Editing a minibinder against an 8-oxo-dGTP diphosphatase

The target is an 8-oxo-dGTP diphosphatase from Planctomycetaceae, with the sequence: MSNEMKLPKRIGIAIVEHDGKYLIGVRQATQTLAGKAEFPGGKCLPEESAADCAVRECQEETGLDVRVQKMIYEIEHRYSHDVVALQFWLCELIDTDKADSLAPFVWRSREELTELDFPDANGPVIQLLLETESA

The starting design is a 94-residue minibinder: NNERNKKRYKTLKDLREYMQKLQKEHPSHKKEFQKVIDKLEELIKNPDEPLTKKQMDELFDLSDKAFEAAGLPDGFDDPQLMQQFLLLLIVTEQ

Predicted structure:
């Protein structure tokens, strides 16, 4: 019927903060980049904003319902006919009485941010988190 | 410069490891993944040189072909892998 244009590759990532801790998983031995730390996140659906994607992926991967507060970091690059974009959204729990997350995601302190092996691309985000006041 | 070269080198090696893992998981499509791995190894040999747009385009094209052949159309929807590709793109713009 028609030649569909290739949709941008967009990723939404949820940085969930609660009581001065962050929701972080460590990639398991069976996963690519095993041992690397990660925030919840994934590929946006068609017509889905990265903010909505971060919320949806967080619920799917961790079981926690969150709402976005603000975008704190974005990487976007246009290459050939592709657009590749990644957005990090600061999020808060909707129900603070329900903070139990699914493995491998656990609540980690700010001090742990400096100890975990995040991908190098997360460096600017980690620095921003370390420079903000504790809530 | 030196810090950017180190980041590019590490990113290329991480991507190679990822493609090698996928190749092992998809032996019927070894050839397609090998093309990506060969390109990455070529780039790794010159870690102090930023990638050109043509080199990056070729890397994306080879990766897309390998993913399509193996039935993995969302190979770039892994946030950690996408972060590594974006870091690579950032350093090549320097």

The site on the target combines strand residues, including Ile11, Ile75, His77, Tyr79, Val84 and Leu86, with a helical stretch from Asp120 to Val125 and a loop bearing Thr32 and Leu33. Charged residues such as Lys9, Arg27, Lys43 and Asp82 also lie here. The binder approaches with its first, third and fourth helices and the loop preceding the fourth. All structures and outcomes described here come from prediction, and none has been measured. Each trial edits the binder and is compared with the baseline, the best design up to that point.

Trial 1 changes lysine 10 to alanine and aspartate 14 to asparagine in the first helix, and the design ranks about the same. Ala10 removes a positive charge near the target's Lys36 and just brushes its Asp120, while Asn14 rests on target Leu33 as the aspartate did. The binder shifts, and its Pro79 loses contact with target Ile11 and Gly42, which may offset any relief from repulsion. The starting design remains the baseline.

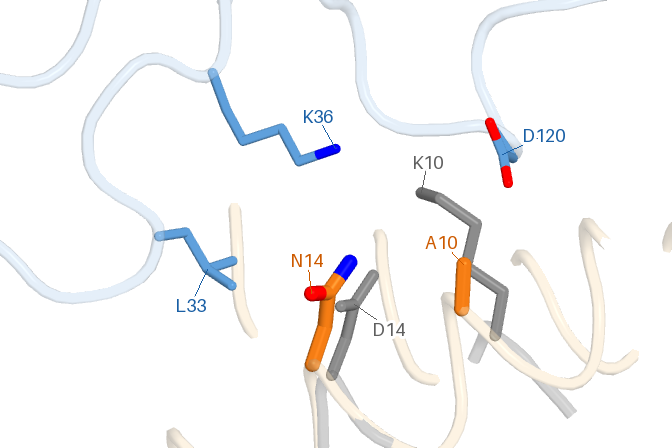
Lysine 10 to alanine and aspartate 14 to asparagine near target Leu33, Lys36 and Asp120, with old side chains gray, new ones orange and target residues blue. Dashes in these pictures mark polar contacts in a single prediction; a bond that most other predictions lack is treated as absent in the text.

Trial 2, glutamine 84 to methionine in the fourth helix, ranks far lower. Gln84 only grazes the target's Leu33 and Pro119, and the variant cannot be placed reliably on the target. The polar amide may matter, but such light contacts do not explain so large a drop.

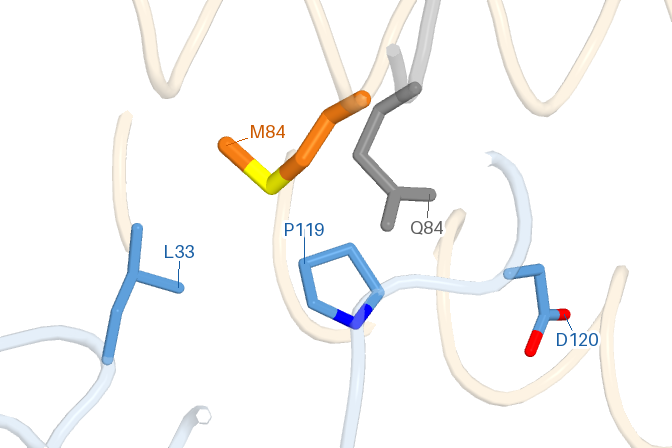
Glutamine 84 to methionine, with target Leu33, Pro119 and Asp120.

Trial 3 turns the neighboring glutamine 83 to glutamate and gives a poorer predicted binder. Gln83 lies against the target's Leu86 and hydrogen bonds to its Asn122, whereas the variant finds no dependable binding position. Glutamate has nearly the same shape, so the likely cost is burying a charge beside a hydrophobic strand residue.

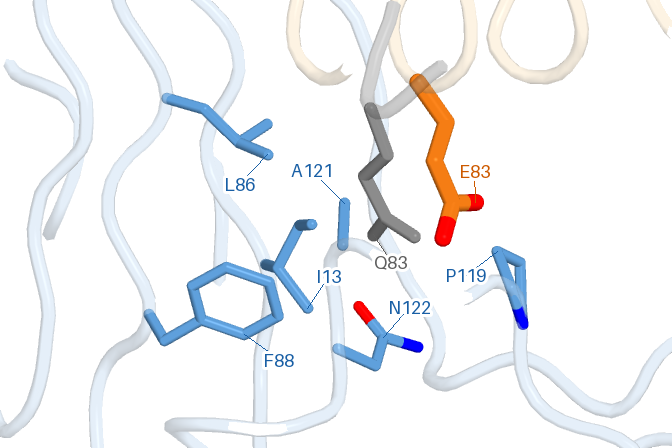
Glutamine 83 to glutamate, overlaid on the earlier design's pose, with target Ile13, Leu86, Phe88 and Asn122.

With methionine 56 to tryptophan in the third helix, trial 4 ranks far worse. Met56 sits against the target's Tyr79, and after the edit the arrangement of the complex is uncertain. A large, rigid indole may not fit where a flexible methionine does, or it may disturb the binder's own packing.

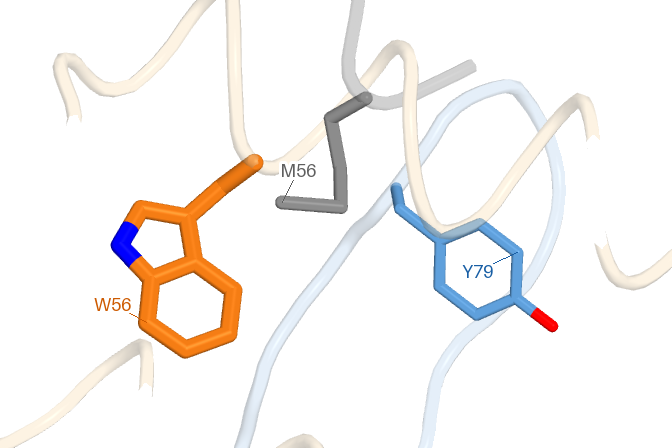
Methionine 56 to tryptophan, with target Tyr79.

Trial 5 pairs aspartate 77 to tryptophan in the loop with leucine 89 to valine in the fourth helix, and the ranking is essentially unchanged. Asp77 touches the target's Lys43, while Trp77 also spreads over its Pro8, Lys9 and Arg10. The shorter Val89 keeps target His77 but no longer reaches Tyr79. A gain and a loss may cancel, or neither may matter much, and neither edit is kept.

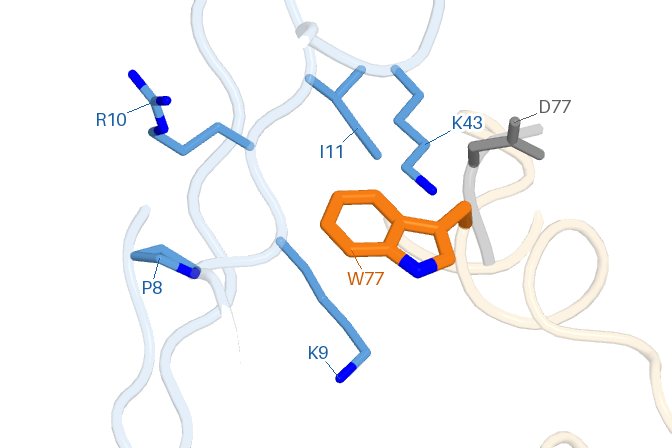
Aspartate 77 to tryptophan, with target Pro8, Lys9, Arg10 and Lys43.

In trial 6, lysine 7 to tyrosine in the first helix and leucine 81 to lysine in the fourth rank lower. The original residues make only glancing contact, Lys7 with the target's Asp120 and Leu81 with its Leu33. The variant yields no trustworthy model of the complex, so the contacts cannot say which edit is responsible.

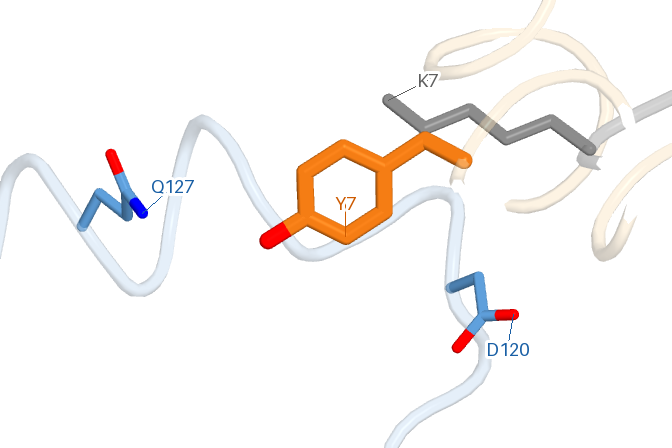
Lysine 7 to tyrosine, with target Asp120 and Gln127.

Trial 7 changes methionine 82 to glutamine in the fourth helix, and the result is a much poorer predicted binder. Met82 nestles against the target's Ile11 and Val84, and the variant has no well-defined placement. Glutamine is similar in length, which suggests that polarity is the problem: these hydrocarbon side chains offer an amide no hydrogen bonds to replace those it makes with water.

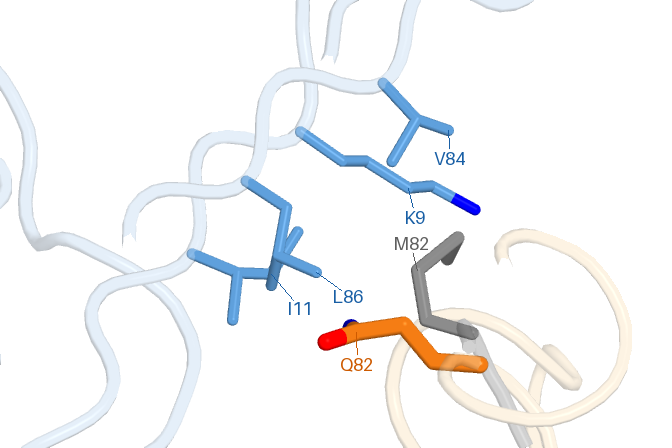
Methionine 82 to glutamine, with target Lys9, Ile11, Val84 and Leu86.

Trial 8 combines glutamine 84 to isoleucine with leucine 86 to tyrosine and ranks worse. The binder's Leu86 fits against the target's Ile75, Val84 and Leu86, while Gln84 is only lightly engaged. Again the variant cannot be positioned with confidence. Tyrosine may crowd the hydrophobic patch, but a nonpolar replacement at position 84 has already fared badly alone, so either edit could contribute. The baseline is still the starting design.

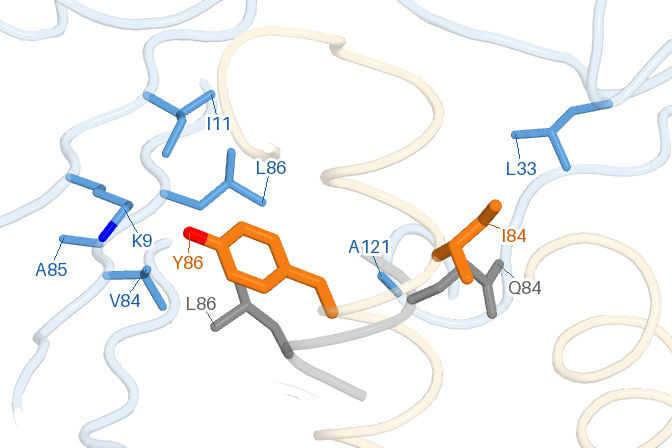
Leucine 86 to tyrosine and glutamine 84 to isoleucine, with target Ile11, Leu33, Val84, Leu86 and Ala121.

Trial 9 makes lysine 10 to alanine and tyrosine 18 to glutamate in the first helix, and it ranks higher. Tyr18 leans on the target's Thr32; Glu18 keeps that contact, adds Leu33 and accepts a hydrogen bond from the Leu33 backbone. Ala10, free of the like charge near target Lys36, settles against Asp120, and the binder's Thr11 gains a hydrogen bond to the backbone of target Ala121. The first helix thus seems better anchored. Ala10 brought no net gain in trial 1, which hints at a role for Glu18, but neither is tested alone. Both enter the baseline.

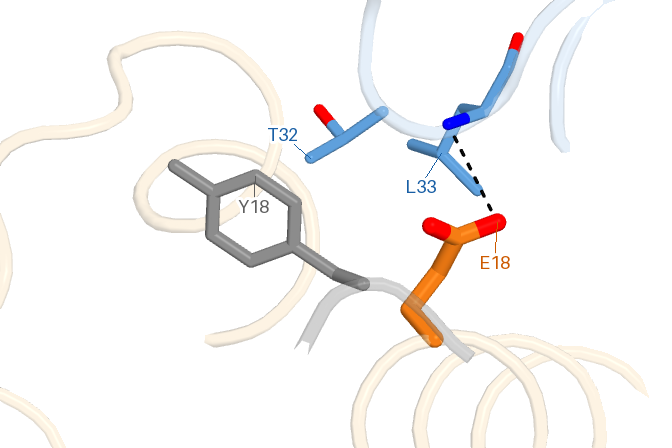
Tyrosine 18 to glutamate, with target Thr32 and Leu33.

Trial 10, lysine 7 to methionine with phenylalanine 60 to arginine in the third helix, ranks below this new baseline. Lys7 now lies along the target's Gly123 and Pro124, whereas Met7 merely skims Asp120. Phe60 covers target His77, Tyr79 and Val84; Arg60 retains only Tyr79 of these and forms a salt bridge with Asp82. The binder shifts and Thr11 loses its hold on target Ala121. The new ion pair apparently cannot repay what the two edits give up.

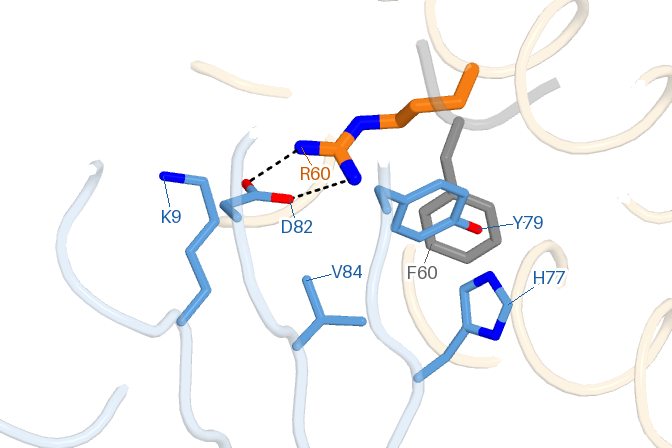
Phenylalanine 60 to arginine, with target Lys9, His77, Tyr79, Asp82 and Val84.

Glutamine 83 to histidine, in trial 11, makes a poorer predicted binder. In the baseline, Gln83 contacts the target's Ile13 and Leu86. His83 keeps Leu86 and trades Ile13 for Phe88 and Asp120, while the binder's Ala10 and Thr11 come away from target Asp120 and Ala121. The polar ring may suit this largely hydrophobic spot poorly and displace the first helix.

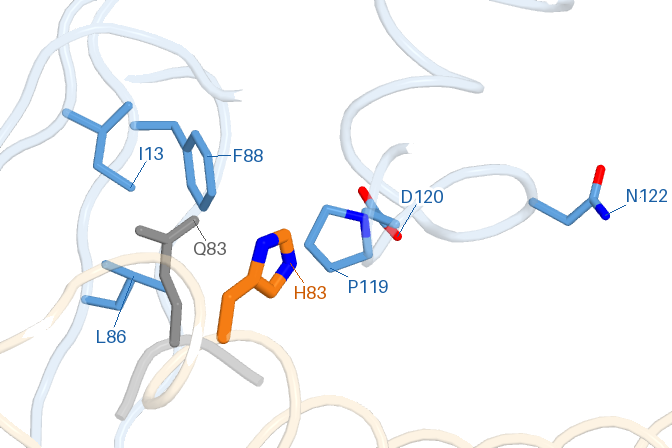
Glutamine 83 to histidine, with target Ile13, Leu86, Phe88 and Asp120.

Trial 12 changes glutamate 93 to glutamine near the binder's C terminus and ranks level with the baseline. Neither residue makes lasting contact with the target, so the charge here seems to matter little. The edit is not retained.

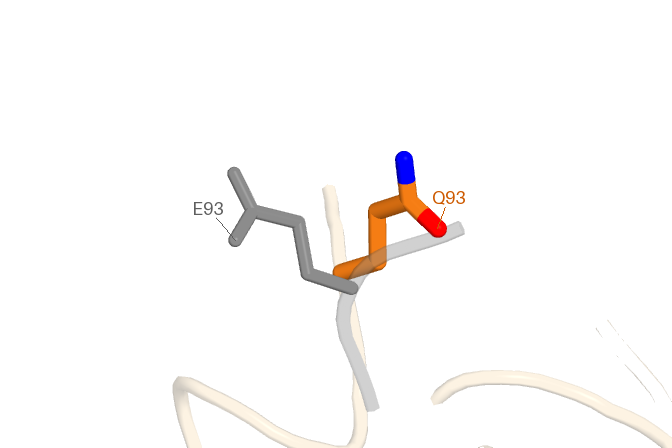
Glutamate 93 to glutamine, with no target residue near enough to draw.

Trial 13 joins phenylalanine 60 to arginine with isoleucine 90 to valine in the fourth helix, and it ranks lower. Arg60 again exchanges the target's His77 and Val84 for a salt bridge to Asp82. Ile90 spans target Tyr73, Ile75 and Pro124, but the smaller Val90 reaches only Ile75. The binder shifts, and Thr11 parts from target Ala121. Both edits reduce packing, so either could account for the decline.

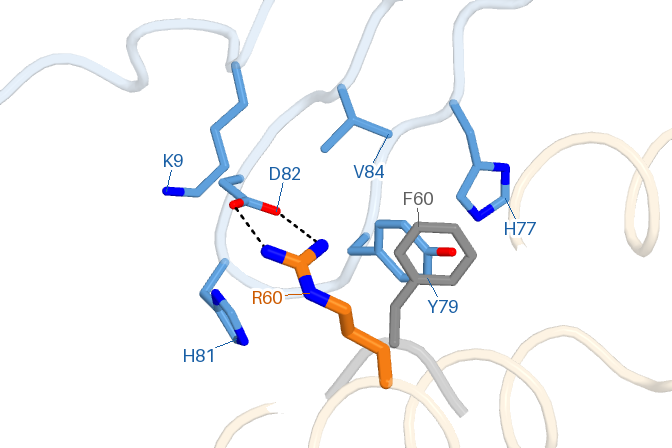
Phenylalanine 60 to arginine, with target His77, Tyr79, His81, Asp82 and Val84.

In trial 14, lysine 7 to arginine and phenylalanine 76 to leucine in the loop together give a better predicted binder. Arg7 preserves the positive charge and stays on the target's Gly123, though it loses Pro124 in this model. Phe76 scarcely meets target Lys9, and Leu76 has no consistent contact. These contacts do not explain the gain, and neither edit can be credited separately. Both are carried forward.

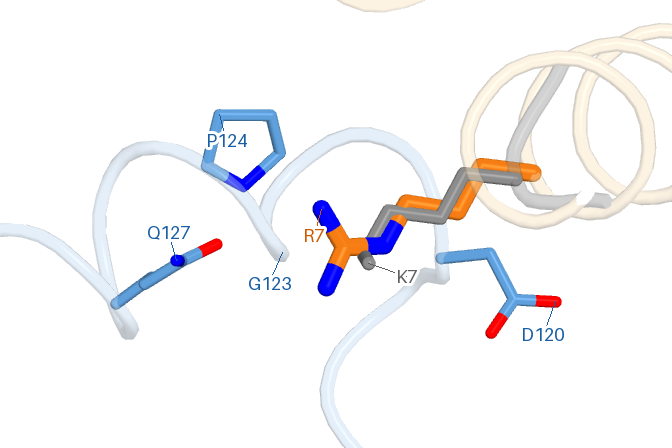
Lysine 7 to arginine, with target Asp120, Gly123, Pro124 and Gln127.

Trial 15 changes glutamine 83 to isoleucine, and the design ranks better. Where Gln83 touches the target's Ile13 and Leu86, Ile83 packs against Ile11 and Leu86. Nearby, the backbone of the binder's Leu76 gains a hydrogen bond to target Lys43, while binder Asp74 loses its salt bridge to that lysine. A nonpolar side chain probably suits this strand surface, a reading that also fits the lower ranks of glutamate and histidine. Ile83 joins the baseline.

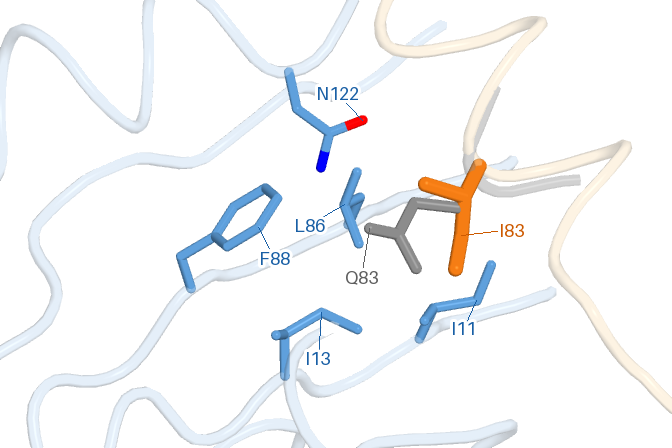
Glutamine 83 to isoleucine, with target Ile11, Ile13, Leu86 and Phe88.

Trial 16, phenylalanine 60 to tyrosine with isoleucine 90 to methionine, ranks far lower. Tyr60 stays on the target's Tyr79 and hydrogen bonds to Asp82, but leaves His77 and Val84. The binder's Asp64 also loses its hydrogen bond to target Tyr79. Met90 touches target Tyr73 and Pro124 just as Ile90 does. The hydroxyl may draw the ring out of its seat, although an effect of methionine cannot be excluded.

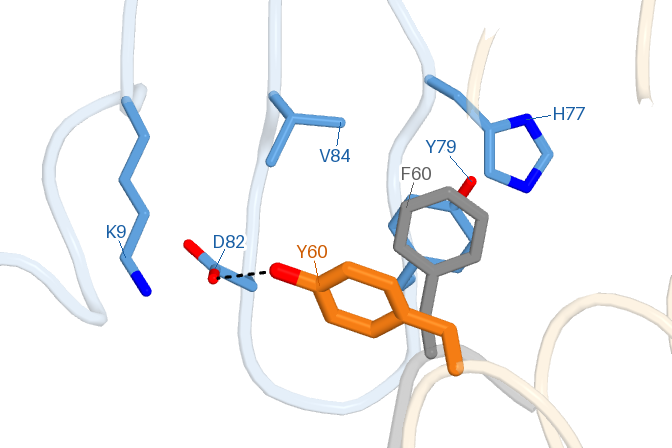
Phenylalanine 60 to tyrosine, with target His77, Tyr79, Asp82 and Val84.

Trial 17 makes phenylalanine 60 to arginine alone, and it ranks far worse. Arg60 keeps the target's Tyr79 and pairs with Asp82, but gives up His77 and Val84 and brings its charge close to Lys9. The binder's Asp57 and Asp64 both lose contact with target Tyr79. This edit is sufficient for a large drop, and it suggests that the packing of the phenyl ring is worth more here than a salt bridge.

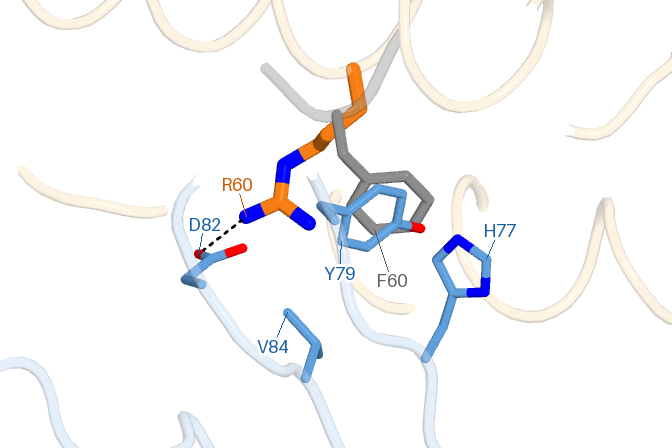
Phenylalanine 60 to arginine, with target His77, Tyr79, Asp82 and Val84.

The best design overall is that of trial 15, carrying Arg7, Ala10, Glu18, Leu76 and Ile83. It ranks far higher than the start, and its interface is predicted with confidence. Its sequence is: NNERNKRRYATLKDLREEMQKLQKEHPSHKKEFQKVIDKLEELIKNPDEPLTKKQMDELFDLSDKAFEAAGLPDGLDDPQLMIQFLLLLIVTEQ

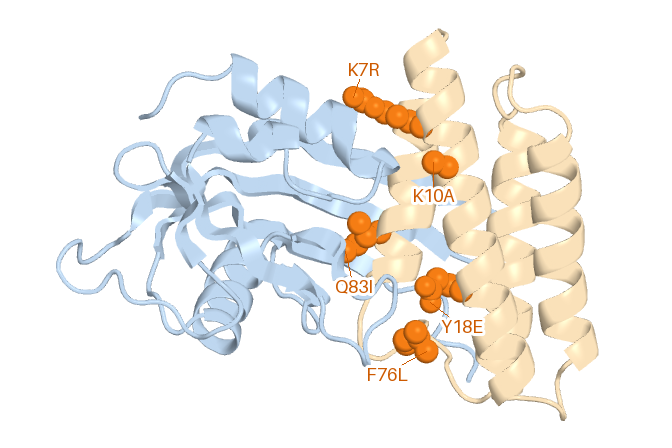
The final complex, with the target pale blue, the binder pale orange and side chains that differ from the start as orange spheres.

For this target, the predictions favor a hydrophobic fourth helix laid across the strands. The binder's Met82, Ile83, Leu86 and Leu87 together cover target Ile11, Val84, Leu86 and Phe88, and its Ile90 reaches Tyr73 and Pro124. Position 83 does best with a branched nonpolar residue, and position 60 with phenylalanine against target His77, Tyr79 and Val84. Methionine is preferred to tryptophan at 56, and glutamine to methionine at 84, where the final model shows a hydrogen bond to target Asn122.

Around this core, the favored design uses polar anchors: Glu18 and Thr11 bond to the backbone of target Leu33 and Ala121, and Asp78 pairs with target Arg27. A small residue at 10, arginine at 7 and leucine at 76 are supported only as parts of paired edits. The predictions discourage polar replacements at 82, glutamate or histidine at 83, and any side chain at 60 that reaches target Asp82 at the expense of packing on His77 and Val84.